The target was ferrous iron transport protein A from a Saprospiraceae bacterium.

Target sequence: MLYPKGKFLILGFKDPFLAARLIALGIYPGKELEIKRKALLGGAFYVEVDCCRFALREDELFGLELKQIPDAGAIV

Starting antibody Fv, numbered sequentially along each chain: VH: QVHLVQSGAEVKKPGASVKVSCKASGYTFTFRAMHWVRQAPGQRLEWMGWILIQSGATRYSQKFQDRVTITRDTSASTAYMELSSLRSEDTAVYYCALIGLPGIDILGDIWGQGTMVTVSS VL: DIVMTQSPDSLAVSLGERATINCKSSQNLYDLLYGRNQLAWYQQKPGQPPKLLFYWASTRASGVPDRFSGSGSGTDFTLTISSLQAEDVAVYYCHQDYSLTWTFGGGTKVEIK

Every structure and binding outcome described here was computed, and none was measured.

The first trial was heavy I104F, and the takeaway was that predicted binding held about steady. The isoleucine, in CDR-H3, had rested against target K14. Phenylalanine kept that contact and also reached target G63, but the extra surface brought no clear benefit. The starting design remained the incumbent.

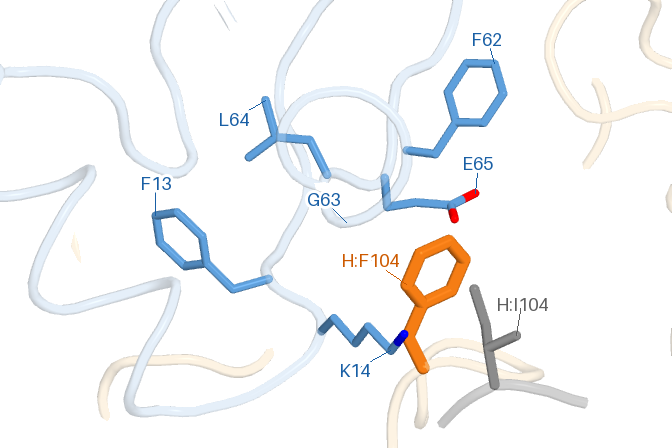
Heavy I104F beside target K14 and G63, with the old side chain in gray, the new one in orange and target residues in blue. In every panel, a dashed line is a polar contact in that particular model; only those that persist from model to model count as bonds in the text.

When the binder underwent heavy I104E with light L33P/Y34F, its complex was predicted to form far less readily, and no reliable pose emerged. In CDR-L1, light L33 had nestled among target P4, F8, F62 and L66, while light Y34 lay against target K14 and F62 and hydrogen-bonded to the backbone of target L64 and L66. Proline constrains a loop, phenylalanine lacks the tyrosine hydroxyl, and glutamate put a charge where heavy I104 had been nonpolar. Any of these could have contributed.

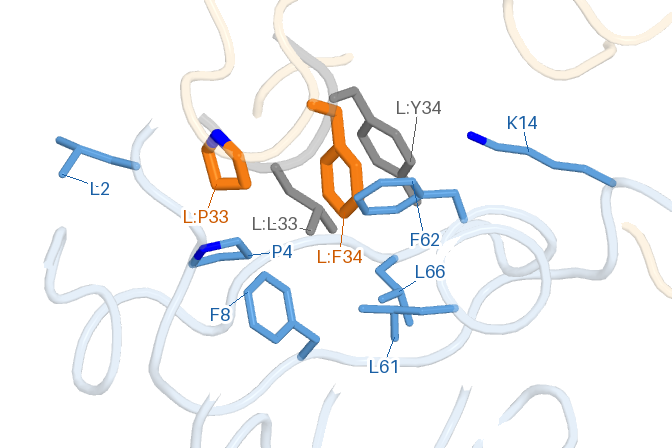
Light L33P/Y34F near target P4, F8, F62 and L66.

What heavy R32K with light L32I/L33F produced was weaker predicted binding, again without a dependable pose. Heavy R32, in CDR-H1, had only grazed target L11, and light L32 had leaned on target P4. The light edits preserved hydrophobicity but changed shape, which may have spoiled the fit around target P4 and F8, although their effect could not be separated from that of the lysine.

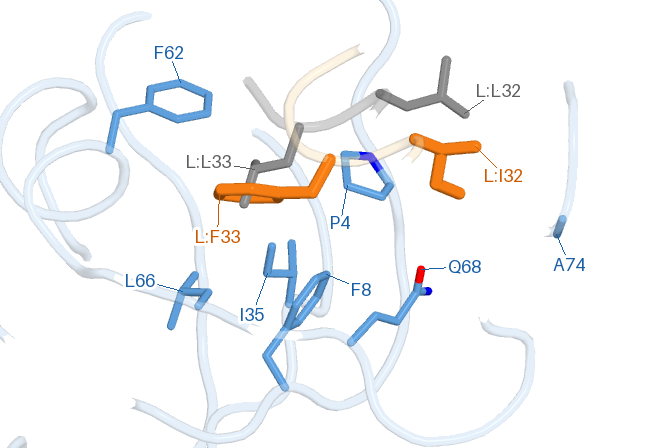
Light L32I/L33F near target P4, F8, F62 and L66.

Swapped into the incumbent, light D97Y greatly boosted predicted binding. The CDR-L3 aspartate had formed a salt bridge with target K67, but it also sat near the like charge of target E65. Tyrosine gave up both the attraction and the repulsion while keeping a backbone hydrogen bond to target K67.

Contacts changed elsewhere too. Heavy F31 traded target I23 for P16, heavy L52 gained target L9, and heavy Q54 reached target Y28, while heavy L101 and light Y34 let go of target K14. Since the tyrosine added no contact of its own, the gain may have come from charge relief or this wider resettling. The variant became the incumbent.

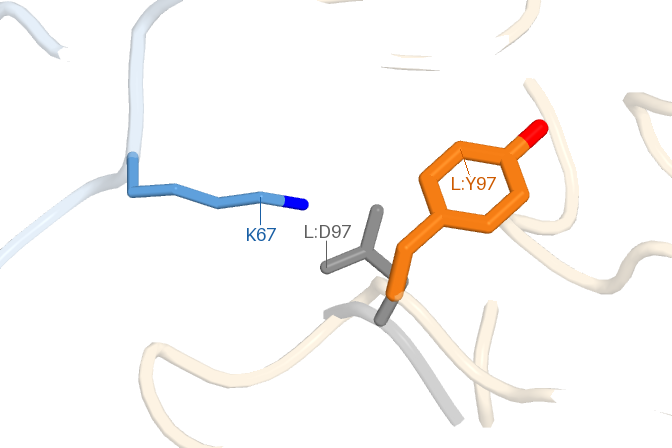
Light D97Y beside target K67.

For heavy L52M/Q54L/I106Y, the takeaway was that predicted binding deteriorated sharply, leaving the pose uncertain. In CDR-H2, heavy L52 had covered target L9, L11 and P29, and heavy Q54 had touched target Y28. In CDR-H3, heavy I106 had lain against target D15 and shared a backbone hydrogen bond with target K14. A more flexible side chain, a lost amide and a bulky ring arrived together, so none could be singled out.

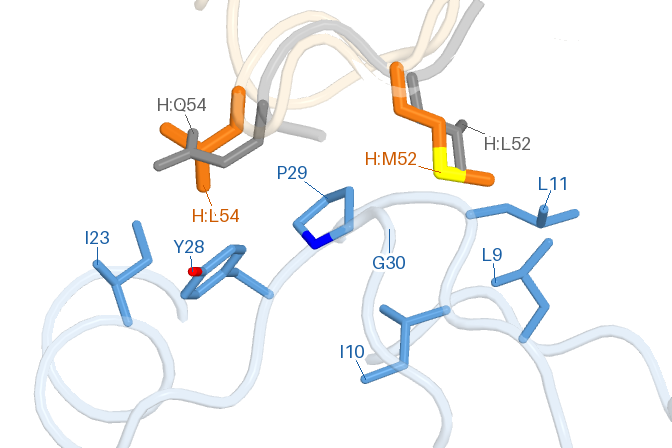
Heavy L52M/Q54L near target L9, L11, Y28 and P29.

With heavy R32K alone, the complex was expected to form less readily. The arginine had merely brushed target L11 and F13, whereas lysine made a salt bridge with target E65 and a hydrogen bond to the backbone of target F13. However, the pose shifted. Despite fresh contacts from CDR-H2 and CDR-H3, neighbouring heavy F31 lost its backbone hydrogen bond to target F13 and its packing against target F13 and P16. The new polar contacts apparently did not pay for unseating that residue.

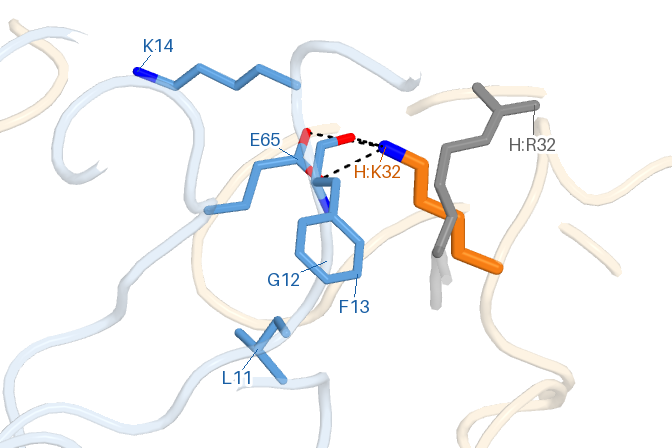
Heavy R32K near target L11, F13 and E65.

Light Y34M produced much weaker predicted binding, and the binder could not be placed with confidence. The tyrosine had pressed against target F62 and L66 while hydrogen-bonding to the backbone of target L64 and L66. Methionine is hydrophobic but offers neither a flat ring nor a hydroxyl, and that combination was probably what suited a nonpolar patch edged by accessible backbone.

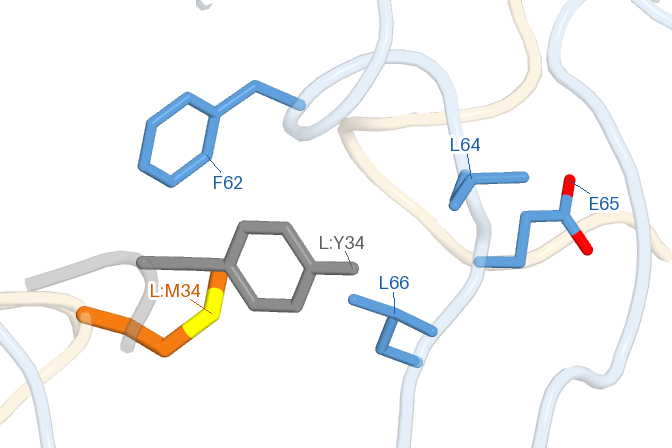
Light Y34M, with the variant overlaid on the earlier design's pose, near target F62, L64 and L66.

Introduced into the incumbent, heavy D105F severely impaired predicted binding and left no trustworthy pose. This CDR-H3 aspartate had been close to target E65, so removing its charge might have seemed helpful. The contacts did not explain the loss. Perhaps the aspartate supported the loop's shape, or there was no room for a ring.

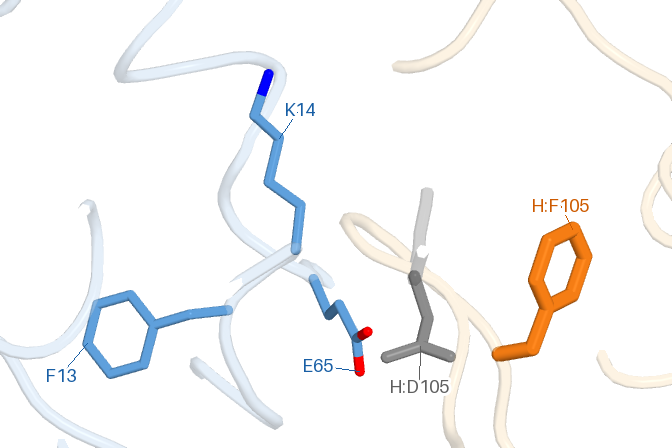
Heavy D105F, with the variant overlaid on the earlier design's pose, near target F13, K14 and E65.

The takeaway for heavy F31M was a steep decline in predicted binding, with no settled pose. The phenylalanine had fitted against target F13, P16 and A19, its backbone hydrogen-bonded to that of target F13. A flexible methionine presumably could not reproduce the broad, rigid face that the ring presented there.

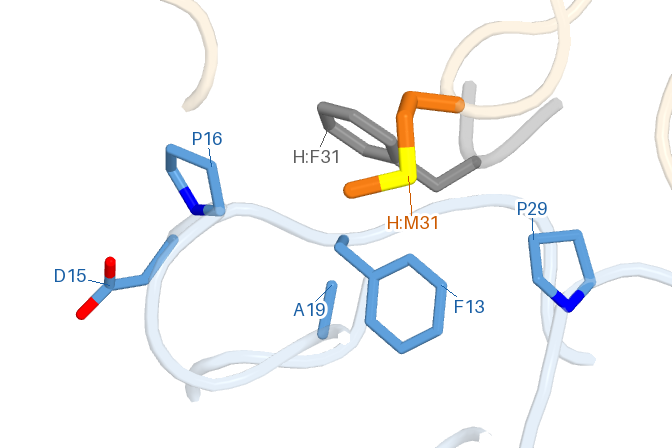
Heavy F31M near target F13, P16 and A19.

When the same position underwent heavy F31L, the complex was predicted to form far less readily. Leucine still touched target F13, P16 and A19, but the backbone hydrogen bond was gone. CDR-H3 also loosened, with heavy L101 leaving target K67, heavy I104 leaving target G63, and heavy I106 losing its backbone bond to target K14. Hydrophobicity alone seemed insufficient, and the ring may have helped to position the surrounding loops.

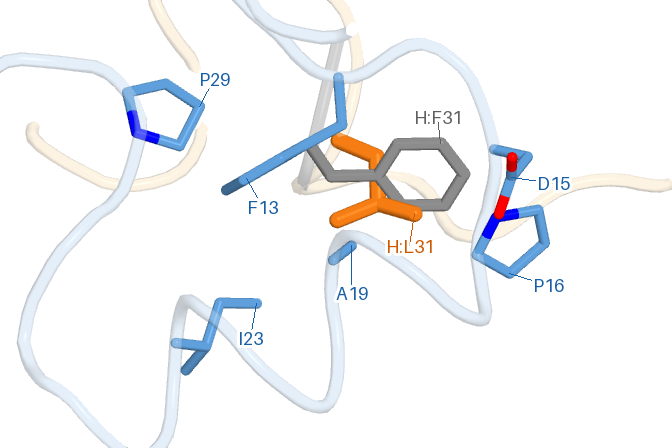
Heavy F31L against target F13, P16 and A19.

What heavy L107P produced was far weaker predicted binding. The CDR-H3 leucine had rested on target P16, whereas proline made no lasting contact. Heavy L101 moved onto target K14, losing its packing on target K67 and its backbone hydrogen bond to target E65, and heavy L52 came off target L9. Proline probably altered the loop as well as removing a nonpolar contact.

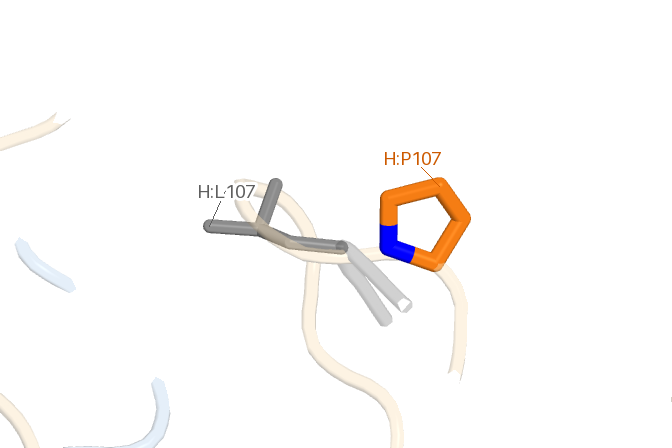
Heavy L107P, with the old binder overlaid on the new pose and no target residue near enough to draw.

Placed in the incumbent, heavy L107H impaired predicted binding. Histidine likewise failed to hold target P16, and the pose moved. Heavy L101 and P102 settled on target L11, but heavy F31 lost its backbone bond to target F13, and heavy L52 and Q54 left target L9 and Y28, respectively. Both replacements suggested that leucine helped to keep the heavy chain seated in this design.

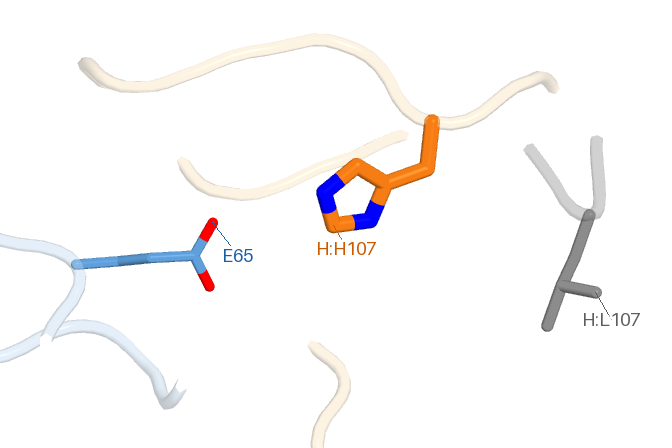
Heavy L107H, with the old binder overlaid on the new pose, near target E65.

For heavy Q54F/I99D with light Y98R, the takeaway was that predicted binding improved. Where heavy Q54 had touched only target Y28, phenylalanine spread across target F13, I23, Y28 and P29, a largely nonpolar surface well suited to a ring. Heavy I99 had made no consistent contact, and the aspartate replacing it sat near the like charge of target E65. Light R98 hydrogen-bonded to target Q68, in place of the tyrosine's backbone bond to target K67.

Meanwhile, light L100 picked up target L9 as heavy L52 released it, and heavy L101 lost its contacts with target E65. The new aromatic packing was an appealing explanation, but no variant isolated it. All three edits were carried forward in the new incumbent.

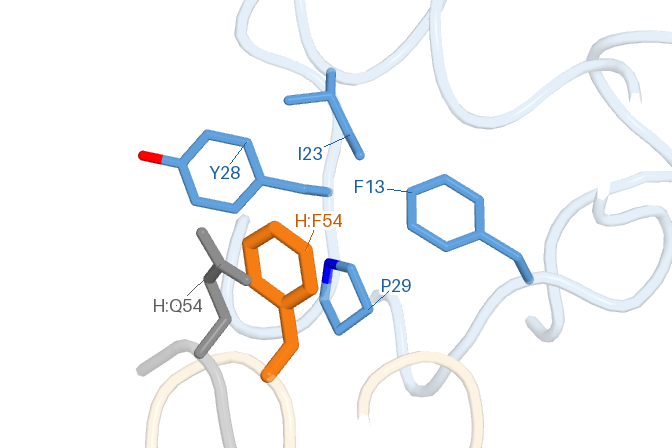
Heavy Q54F against target F13, I23, Y28 and P29.

With light L100Y, the complex was expected to form less readily. Both side chains lay against target L9 and K67, so the contacts gave no clear reason. The larger, more polar tyrosine may simply have fitted this CDR-L3 site less comfortably.

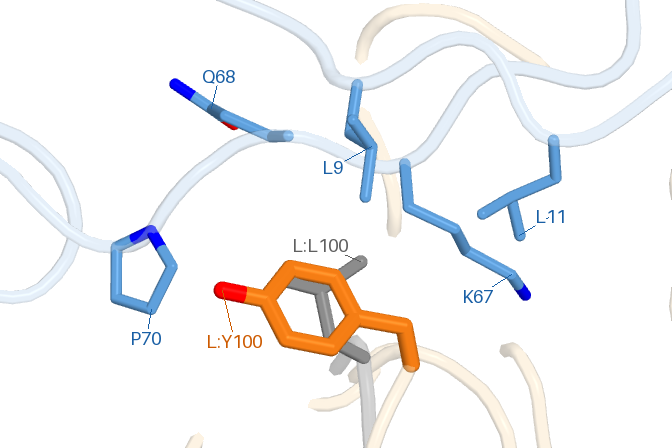
Light L100Y beside target L9 and K67.

Heavy F31Q produced much weaker predicted binding. Glutamine kept the backbone hydrogen bond to target F13 and still touched target F13 and P16, but it lost target A19, and heavy F54 slipped off target F13. Keeping the backbone bond was therefore not enough. Together with methionine and leucine, this result pointed to a need for the aromatic side chain itself.

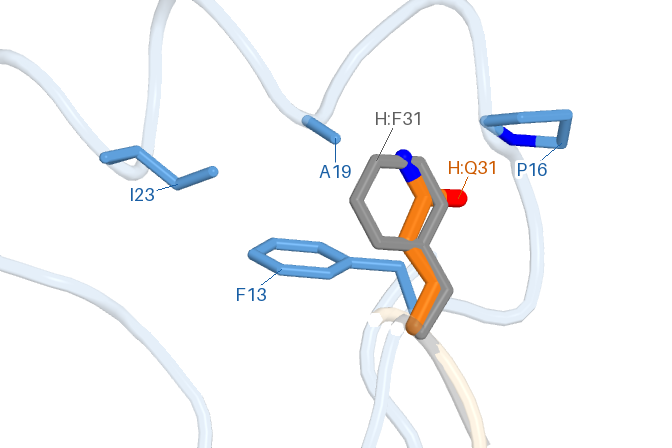
Heavy F31Q near target F13, P16 and A19.

Swapped into the incumbent, light Y97D boosted predicted binding. Restoring the original aspartate kept the backbone hydrogen bond and brought back both the salt bridge with target K67 and the nearness to target E65. Light L32 also gained a contact with target L2. The opposite edit had helped greatly before, so the preference seemed to depend on context. Perhaps the adjacent light R98 now offset the negative charge, though that was not tested. This variant became the incumbent.

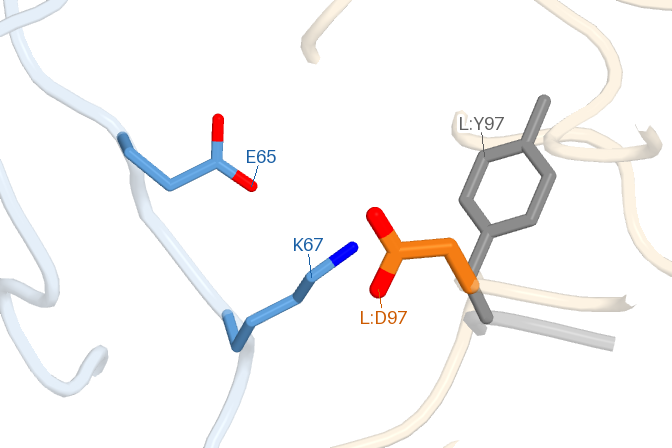
Light Y97D near target E65 and K67.

The takeaway for light G35Q was that predicted binding stayed about the same. The CDR-L1 glycine had made no persistent contact, and glutamine only skimmed target M1, while heavy W50 gained a contact with target L11. Such a peripheral side chain apparently offered little, and the edit was not kept.

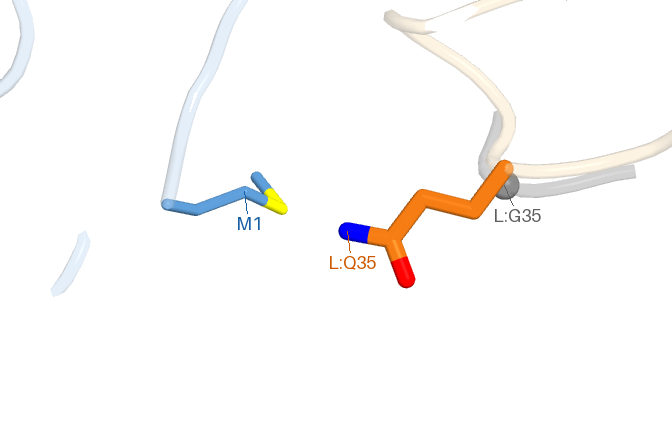
Light G35Q near target M1.

The best design overall carried heavy Q54F/I99D and light Y98R, with light D97 back as it began. It was predicted to bind far better than the starting design, and its interface was modelled with confidence.

Final sequence: VH: QVHLVQSGAEVKKPGASVKVSCKASGYTFTFRAMHWVRQAPGQRLEWMGWILIFSGATRYSQKFQDRVTITRDTSASTAYMELSSLRSEDTAVYYCALDGLPGIDILGDIWGQGTMVTVSS VL: DIVMTQSPDSLAVSLGERATINCKSSQNLYDLLYGRNQLAWYQQKPGQPPKLLFYWASTRASGVPDRFSGSGSGTDFTLTISSLQAEDVAVYYCHQDRSLTWTFGGGTKVEIK

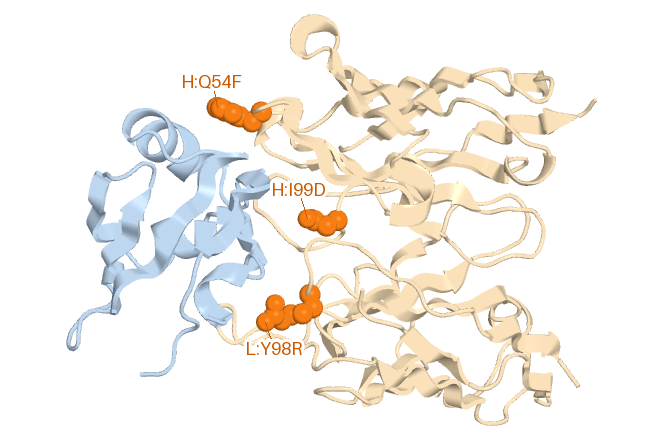
The whole final complex, with the target in pale blue, the binder in pale orange and side chains that differ from the start as orange spheres.

For this target, the predictions favored phenylalanine at heavy 31, covering target F13, P16, A19 and I23 while its backbone paired with target F13, and tyrosine at light 34, combining packing on target F62 and L66 with hydrogen bonds to the target backbone. Around these they favored nonpolar contacts: light L32 and L33 around target P4 and F8, and heavy W50, heavy L52 and light L100 over target L9 and L11. Phenylalanine at heavy 54 suited target I23, Y28 and P29, although its benefit was seen only alongside heavy D99 and light R98. In that setting, aspartate was preferred at light 97, paired with target K67.

The predictions argued against non-aromatic replacements at heavy 31 or light 34, tyrosine at light 100, lysine in place of heavy R32, phenylalanine in place of heavy D105, and proline or histidine in place of heavy L107. Charges near target E65 were best judged in context, since neither adding a salt bridge nor removing a like charge reliably improved predicted binding.